# An antibody Fv against a LexA family protein from Lactiplantibacillus

The target is a LexA family protein from Lactiplantibacillus: MKAKRNHEMRDTIFRAWYEYYQASGIGPSYKELMVLTEIGSTSTIHRYINMLAEAGLIRYQPGKPRTVTMTTAGREYLEGMVIHD

The starting Fv, with VH and VL each numbered sequentially: VH: DVQLQESGPSLVKPSQTLSLTCSVTGDSITYIFWSWIRKFPGNRLEYMGFVTLLGKAYYNPSLKSRISITRDTSKNQYYLDLNSVTTEDTATYYCANANLRYWGQGTLVTVSA VL: DIVLTQSPATLSVTPGNSVSLSCRASQSIYSFLHWYQQKSHESPRLLIKYASTLESGIPSRFSGSGSGTDFTLSINSVETEDFGMYFCQQNQDDIYTFGGGTKLEIK

Co-folded model of the target and the binder:
Amino acid sequence: MKAKRNHEMRDTIFRAWYEYYQASGIGPSYKELMVLTEIGSTSTIHRYINMLAEAGLIRYQPGKPRTVTMTTAGREYLEGMVIHD
Amino acid sequence: DVQLQESGPSLVKPSQTLSLTCSVTGDSITYIFWSWIRKFPGNRLEYMGFVTLLGKAYYNPSLKSRISITRDTSKNQYYLDLNSVTTEDTATYYCANANLRYWGQGTLVTVSA
Amino acid sequence: DIVLTQSPATLSVTPGNSVSLSCRASQSIYSFLHWYQQKSHESPRLLIKYASTLESGIPSRFSGSGSGTDFTLSINSVETEDFGMYFCQQNQDDIYTFGGGTKLEIK
């Protein structure tokens, strides 16, 4: 039920983060991610960023959204999403 | 909640392959990466490697070409194969999720002639 | 490889007293340092994530501090259930490493 929907939103946020990073050279703030994904609160964005970290796809320093970086697994996963679908 | 359970033989002879299974319940193994860790006698922990969301594996260089981590998404299981074992591979083996929050109960594998 | 050095190897304490355990990294790992407890015949249990964030369900007498290379786990008013092994772990690299552990035992 919620696990499938949460993983889809997690991945939507990850793709939005990646596209912003590629265009600008820095990662978006949580507020910028709200705009990009049309999610209504920064607390929801932070929850999904934490889910990405728990999945092993990113690293970040808590409270510092622009410190998000991809792990090797995260880069592979994002590239797989672009290429295979 | 996510639960993990290791299974496999508890005794392996030197030069053979140690093979373990991790069975995962409570979530799909395709959503995050999954780890193998071992604890030697004397309480030293070693991270052995992981298998990613897409099925690619990455290994601790200390294990070089001896290790293989694979998965079967239809069974929601992932696997450890460690080749050419010696008595120094005697350890308790754990499976765990990506951020090491959920661990299996651990299985002791003794390598002895 | 990022080497994590824990000290002391063994720490003896009377229940009710407070203690601090040290973990030092061979290079900066920012705040990518996590603390685990492991009791005999049990799996490791996550206590503190990202140097200072208490894991859900862990008693507030546990706290973590530090960044960069020097990290501390503190236990206020040690209880008898707190005795066991404590490990630090880094995830700055994709291949994690652990400290050698600190054994907390009754004095």

Every structure and every change in binding described here is a computed prediction, with no measurement behind it.

## 1. VH Phe33 to Tyr

VH Phe33, in CDR-H1, rests against the target's Gly56 and Ala73, and its backbone hydrogen-bonds to the backbone of target Ala55. Does swapping it for Tyr do anything to binding at all?

Yes, it is predicted to weaken binding greatly, and the variant cannot be placed reliably on the target. Tyrosine adds only a hydroxyl, so the ring probably sits too snugly against these small residues to accept an extra polar atom. The starting design remains the parent, the best design so far.

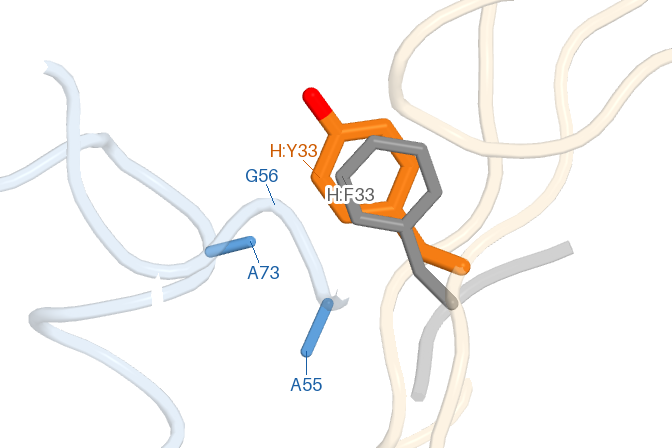
VH Phe33 to Tyr, with the old side chain in gray, the new one in orange and target Ala55, Gly56 and Ala73 in blue. The close-ups each come from a single predicted structure, whose polar contacts are dashed; the text goes by what most predictions agree on, which may be fewer bonds.

## 2. VH Tyr58 to Leu

VH Tyr58, in CDR-H2, leans on Thr72 in a target helix. Might a variant with Leu here be expected to bind more poorly?

Yes, poorer binding is expected, and no dependable binding arrangement emerges. Leucine is shorter and has neither a flat ring nor a hydroxyl, so it may fail to cover the same surface. Tyr58 stays.

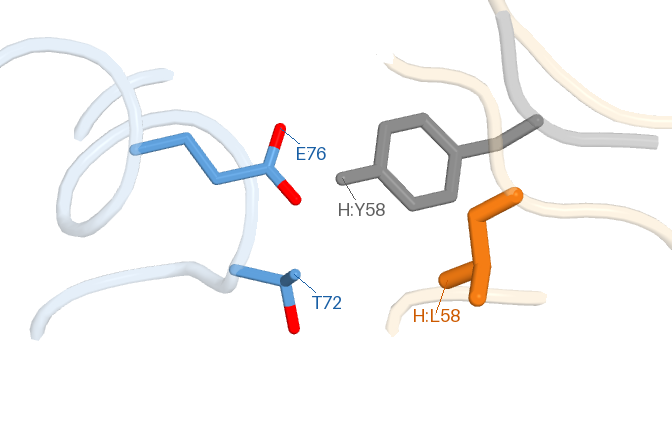
VH Tyr58 to Leu, shown with target Thr72 and Glu76.

## 3. VH Ala98 to Arg

VH Ala98, in CDR-H3, nestles against the target's Ala55. Is Ala98 to Arg a swap that gains affinity?

No, predicted affinity falls sharply, and the model finds no convincing fit. A spot where two alanines meet likely has little space for a long, charged side chain. The parent is unchanged.

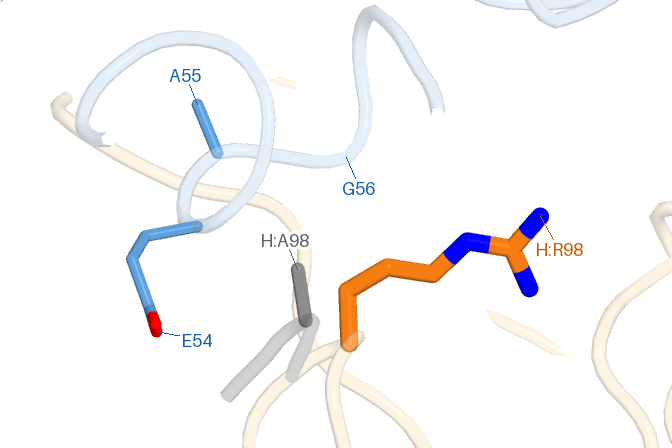
VH Ala98 to Arg beside target Glu54, Ala55 and Gly56.

## 4. VL Phe32 to Leu

VL Phe32, in CDR-L1, lies against Arg59 and Tyr60 in a target loop. What happens to binding when it becomes Leu?

Predicted binding goes up a great deal. Leu32 still touches Arg59 but lets go of Tyr60, and elsewhere VH Tyr58 gains a hydrogen bond to target Glu76. Perhaps a smaller hydrophobic side chain lets the whole Fv settle more comfortably. This variant becomes the parent.

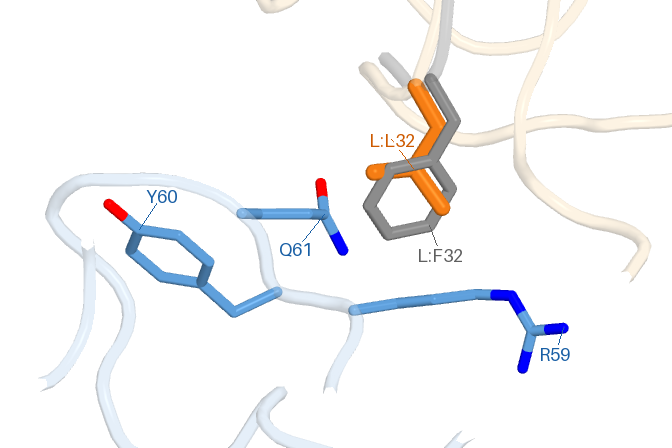
VL Phe32 to Leu with target Arg59, Tyr60 and Gln61.

## 5. VL Thr53 to Arg

VL Thr53, in CDR-L2, has no consistent contact with the target. How does swapping it for Arg affect recognition?

Recognition is predicted to improve. Arg53 reaches Pro62 in the target loop and lies against it. The gain plausibly comes from length, since arginine's stalk can cover a proline ring that threonine is too short to meet. Arg53 joins Leu32 in the parent.

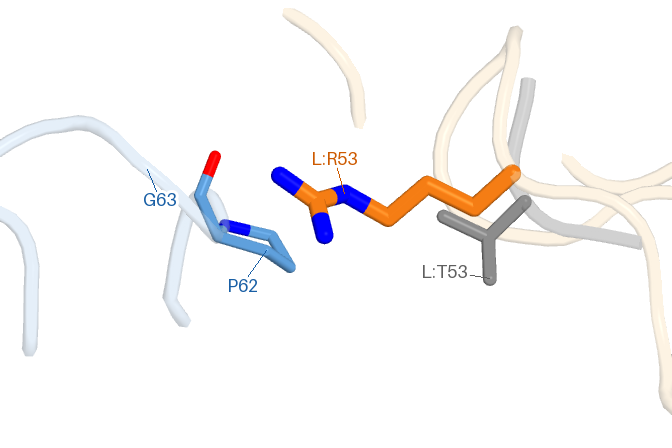
VL Thr53 to Arg near target Pro62 and Gly63.

## 6. VL Tyr50 to Ile

VL Tyr50, also in CDR-L2, contacts the target's Tyr60 and Pro62. How does a variant with Ile here bind compared with the parent?

It is predicted to bind far more weakly, with no trustworthy placement on the target. Aromatic rings stack well on proline, and a short, branched isoleucine probably cannot supply that broad face. Tyr50 is kept.

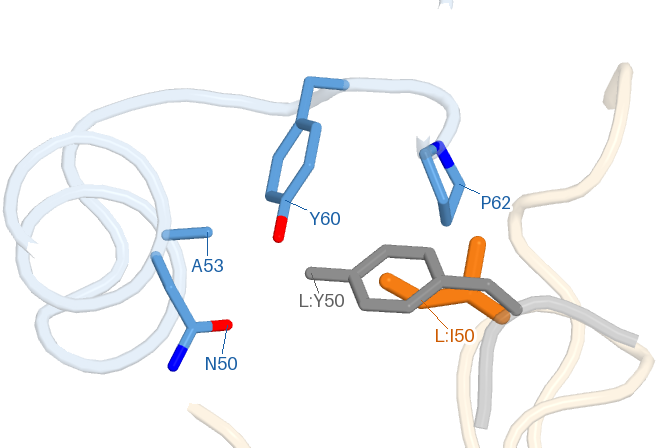
VL Tyr50 to Ile among target Asn50, Ala53, Tyr60 and Pro62.

## 7. VH Asn99 to Asp

VH Asn99, in CDR-H3, sits against Glu54 in a target helix. Does changing it to Asp make any difference to binding?

Yes, it strengthens predicted binding. Asp99 keeps the contact with Glu54, but now two negative charges lie close together, which would ordinarily be unfavorable. The contacts do not explain this gain. Asp99 is carried into the parent.

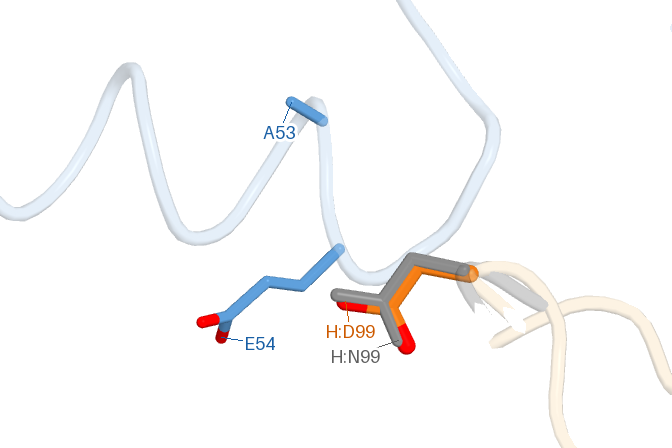
VH Asn99 to Asp next to target Ala53 and Glu54.

## 8. VL Ser31 to Thr

VL Ser31, in CDR-L1, only grazes Gln61 in the target loop. Should we expect poorer binding with Thr in its place?

No, predicted binding is about the same. Thr31 hydrogen-bonds to Gln61 through both its backbone and its side chain, yet brings no clear benefit. Such bonds may merely replace ones that the same groups make with water. The parent keeps Ser31.

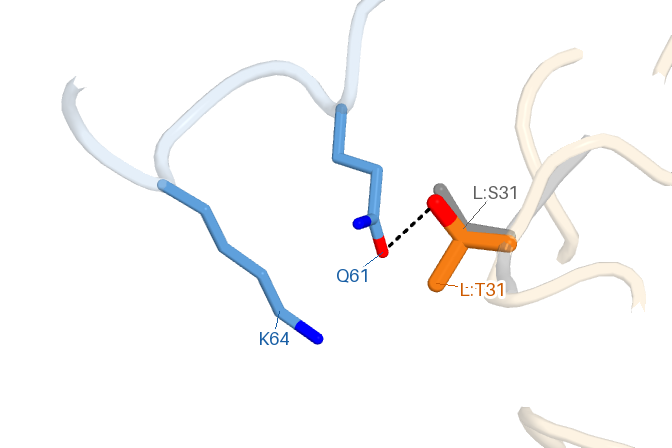
VL Ser31 to Thr with target Gln61 and Lys64.

## 9. VH Thr52 to Val

VH Thr52, in CDR-H2, touches the target's Ala73 and Glu76 and hydrogen-bonds to that glutamate. Does Val, with nearly the same shape, raise affinity?

No, it greatly reduces predicted affinity. Val52 keeps Ala73 but loses Glu76, and the contacts of CDR-H1 shift too. VH Tyr31 parts from target His7 and Arg10, and VH Phe33 loses its backbone bond to target Ala55. New contacts, from VH Ile29 to target His7 and from VH Ile32 to target Leu57 and Tyr77, do not compensate.

Valine has a methyl where threonine has a hydroxyl, which suggests that the bond to Glu76 helps hold VH in position. Thr52 stays.

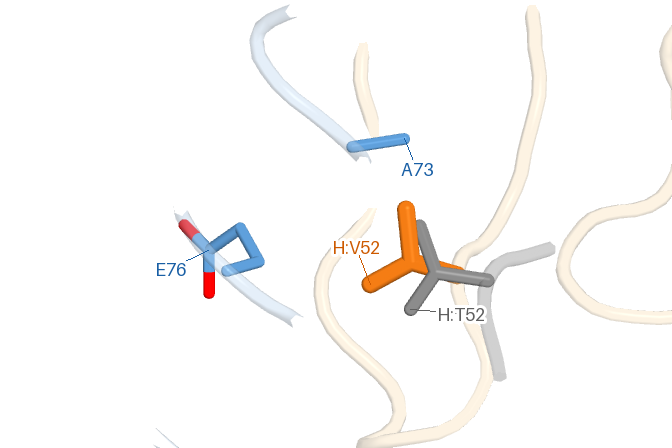
VH Thr52 to Val beside target Ala73 and Glu76.

## 10. VH Tyr31 to Ser

VH Tyr31, in CDR-H1, rests on the target's His7, and its backbone hydrogen-bonds to target Arg10. What becomes of binding with Ser here?

It likely stays put. In the model, Ser31 preserves both the His7 contact and the Arg10 bond. A backbone bond needs no particular side chain, so the ring seems dispensable. With nothing gained, the parent retains Tyr31.

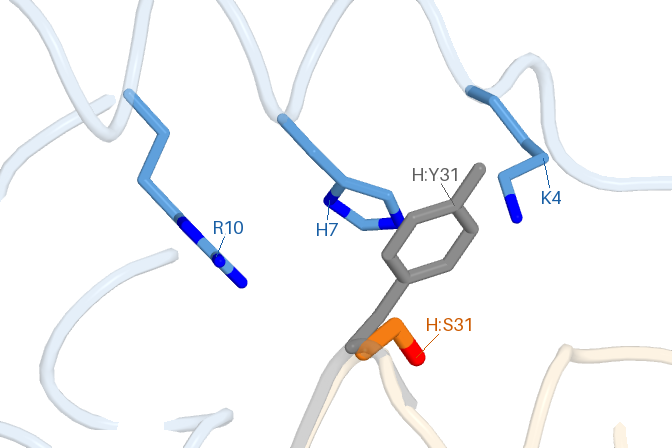
VH Tyr31 to Ser near target Lys4, His7 and Arg10.

## 11. VH Ala98 to Val

We return to VH Ala98 and its contact with target Ala55. What does a swap to Val mean for how well the Fv recognizes the target?

Predicted recognition suffers. Val98 still touches Ala55, but VH Thr52 loses target Ala73 and Glu76, hydrogen bond included. VH Lys56 forms a salt bridge with Glu76, VH Tyr58 meets Ala73, and VH Phe33 reaches target Leu57. Even this modest added bulk seems to nudge VH into a poorer fit, so Ala98 remains.

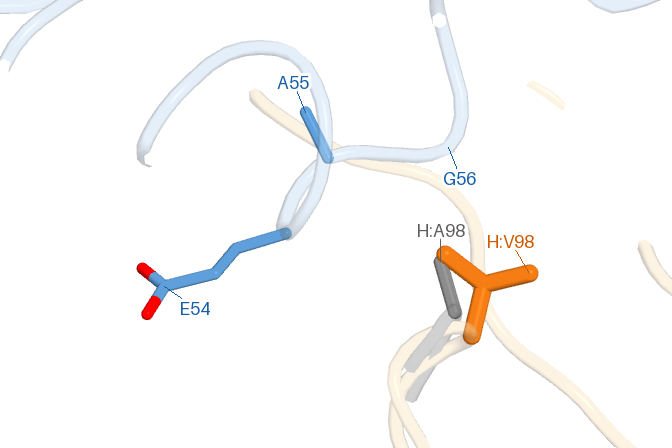
VH Ala98 to Val with target Glu54, Ala55 and Gly56.

## 12. VH Ala98 to Phe

Now the same VH alanine, facing target Ala55, becomes Phe. How does this variant compare with the parent?

Its computed binding is much weaker. Phe98 lies against target Gly56 instead of Ala55. The rearrangement seen with valine recurs: VH Thr52 disengages, while VH Phe33, Lys56 and Tyr58 make the same substitute contacts. Valine costs something, and phenylalanine and arginine cost much more, which points to a limit on size. The parent holds on to Ala98.

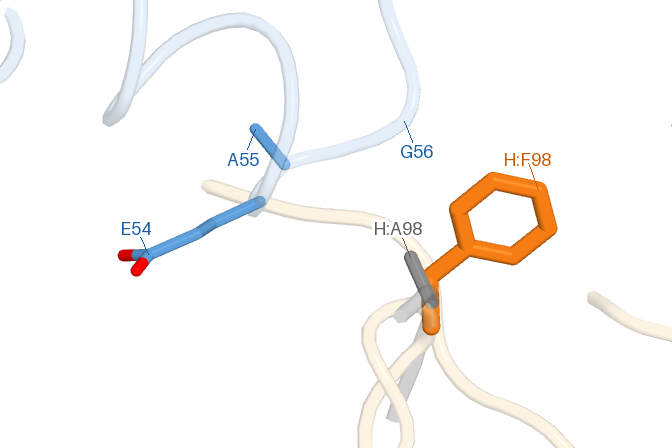
VH Ala98 to Phe alongside target Glu54, Ala55 and Gly56.

## 13. VH Arg101 to Tyr

In the parent, VH Arg101 of CDR-H3 forms a salt bridge with the target's Glu54. Does a swap to Tyr affect binding at all?

Yes, it weakens predicted binding. Tyr101 makes no lasting contact with the target. Losing the salt bridge is the likely cause, and the positive charge may also help offset having VH Asp99 so near Glu54. Arg101 is retained.

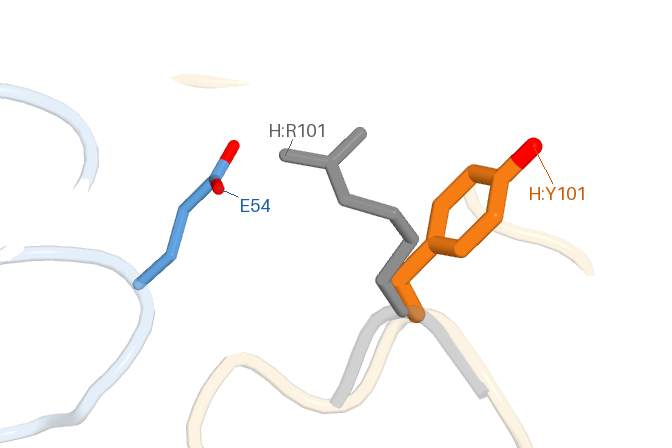
VH Arg101 to Tyr, shown with target Glu54.

## 14. VL Asp94 to Tyr

VL Asp94, in CDR-L3, makes a salt bridge with target Arg59. It also sits against target Thr72, hydrogen-bonding to its backbone and side chain. Might the Tyr variant bind more poorly?

Yes, much poorer binding is expected, and the modelled complex is too uncertain to interpret. A compact carboxylate suits this site because it can pair with arginine while accepting hydrogen bonds. A bulky, neutral tyrosine probably cannot do both jobs. Asp94 stays.

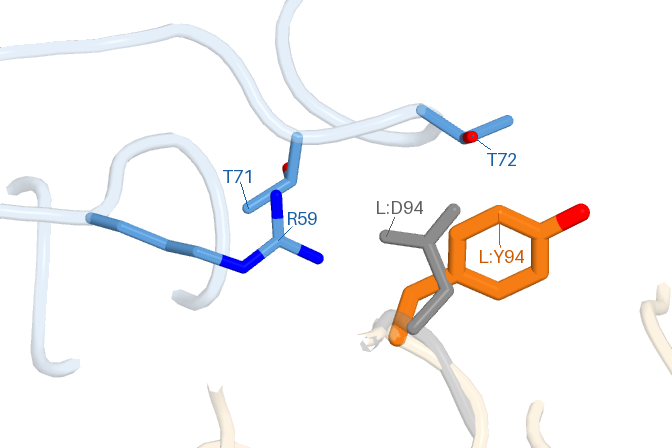
VL Asp94 to Tyr, with the variant laid onto the parent's pose near target Arg59, Thr71 and Thr72.

## 15. VH Ile32 to His

VH Ile32, in CDR-H1, is in contact with the target's Ala55. Is Ile32 to His a gain for affinity?

No, predicted affinity drops. His32 still touches Ala55, so the contacts alone give no explanation. A polar ring may simply suit alanine's methyl group less well than a hydrocarbon side chain does. The parent keeps Ile32.

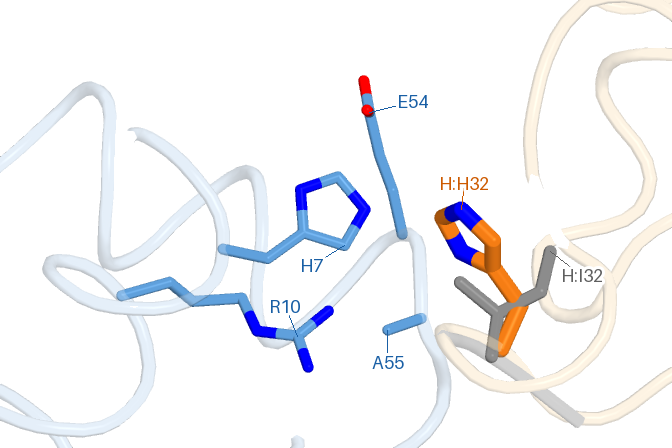
VH Ile32 to His among target His7, Arg10, Glu54 and Ala55.

## 16. VL Leu32 to Lys

VL Leu32, introduced in round 4, lies against target Arg59. What happens to binding when it becomes Lys?

Predicted binding goes down steeply, and no credible bound structure results. Lysine would bring a positive charge up to Arg59, likely replacing a hydrophobic contact with repulsion. Leu32 is kept.

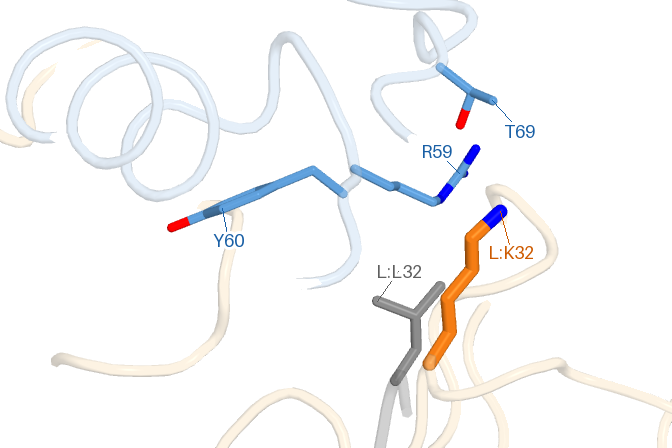
VL Leu32 to Lys near target Arg59, Tyr60 and Thr69.

## The resulting design

The best design overall carries VL Phe32 to Leu, VL Thr53 to Arg and VH Asn99 to Asp. It is predicted to bind far better than the starting Fv, and its interface is modelled with confidence.

Its sequence is: VH: DVQLQESGPSLVKPSQTLSLTCSVTGDSITYIFWSWIRKFPGNRLEYMGFVTLLGKAYYNPSLKSRISITRDTSKNQYYLDLNSVTTEDTATYYCANADLRYWGQGTLVTVSA VL: DIVLTQSPATLSVTPGNSVSLSCRASQSIYSLLHWYQQKSHESPRLLIKYASRLESGIPSRFSGSGSGTDFTLSINSVETEDFGMYFCQQNQDDIYTFGGGTKLEIK

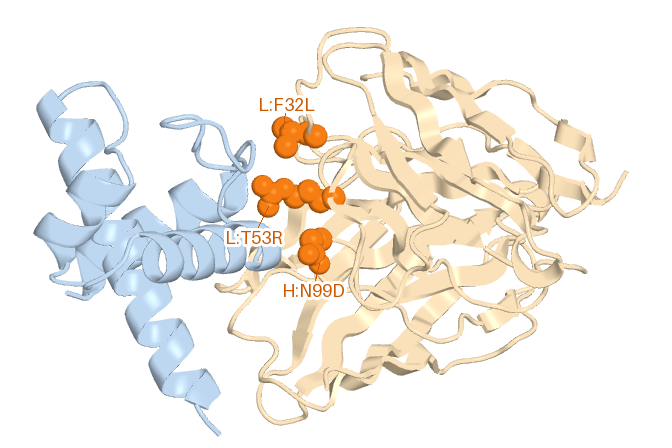
The whole final complex, with the target in pale blue, the binder in pale orange and the side chains that differ from the start as orange spheres.

## What this target wants from a binder

Around the target's Ala55, Gly56 and Ala73, the predictions favor a close, nonpolar fit: Phe at VH 33, Ile at VH 32 and a small Ala at VH 98. They disfavor added polarity at the first two and added bulk at the third.

Along the helix bearing target Thr72 and Glu76, they favor the hydroxyls of VH Thr52 and Tyr58 over purely hydrocarbon replacements. VH Leu53 and Leu54 cover nearby target Tyr77, though neither is varied here. At target Glu54, the favored partners are VH Arg101, for its salt bridge, and VH Asp99, for reasons that remain unclear.

On the target loop, Arg59 is best served by an acidic VL Asp94, which also engages target Thr72, and a medium-sized hydrophobic VL Leu32. A bulky neutral residue at the former and a positive charge at the latter both fare badly in the predictions. Target Pro62 is best covered by the ring of VL Tyr50 and the long side chain of VL Arg53.

VH 31 and VL 31 appear more tolerant, since neither removing a ring at one nor adding hydrogen bonds at the other moves predicted binding appreciably.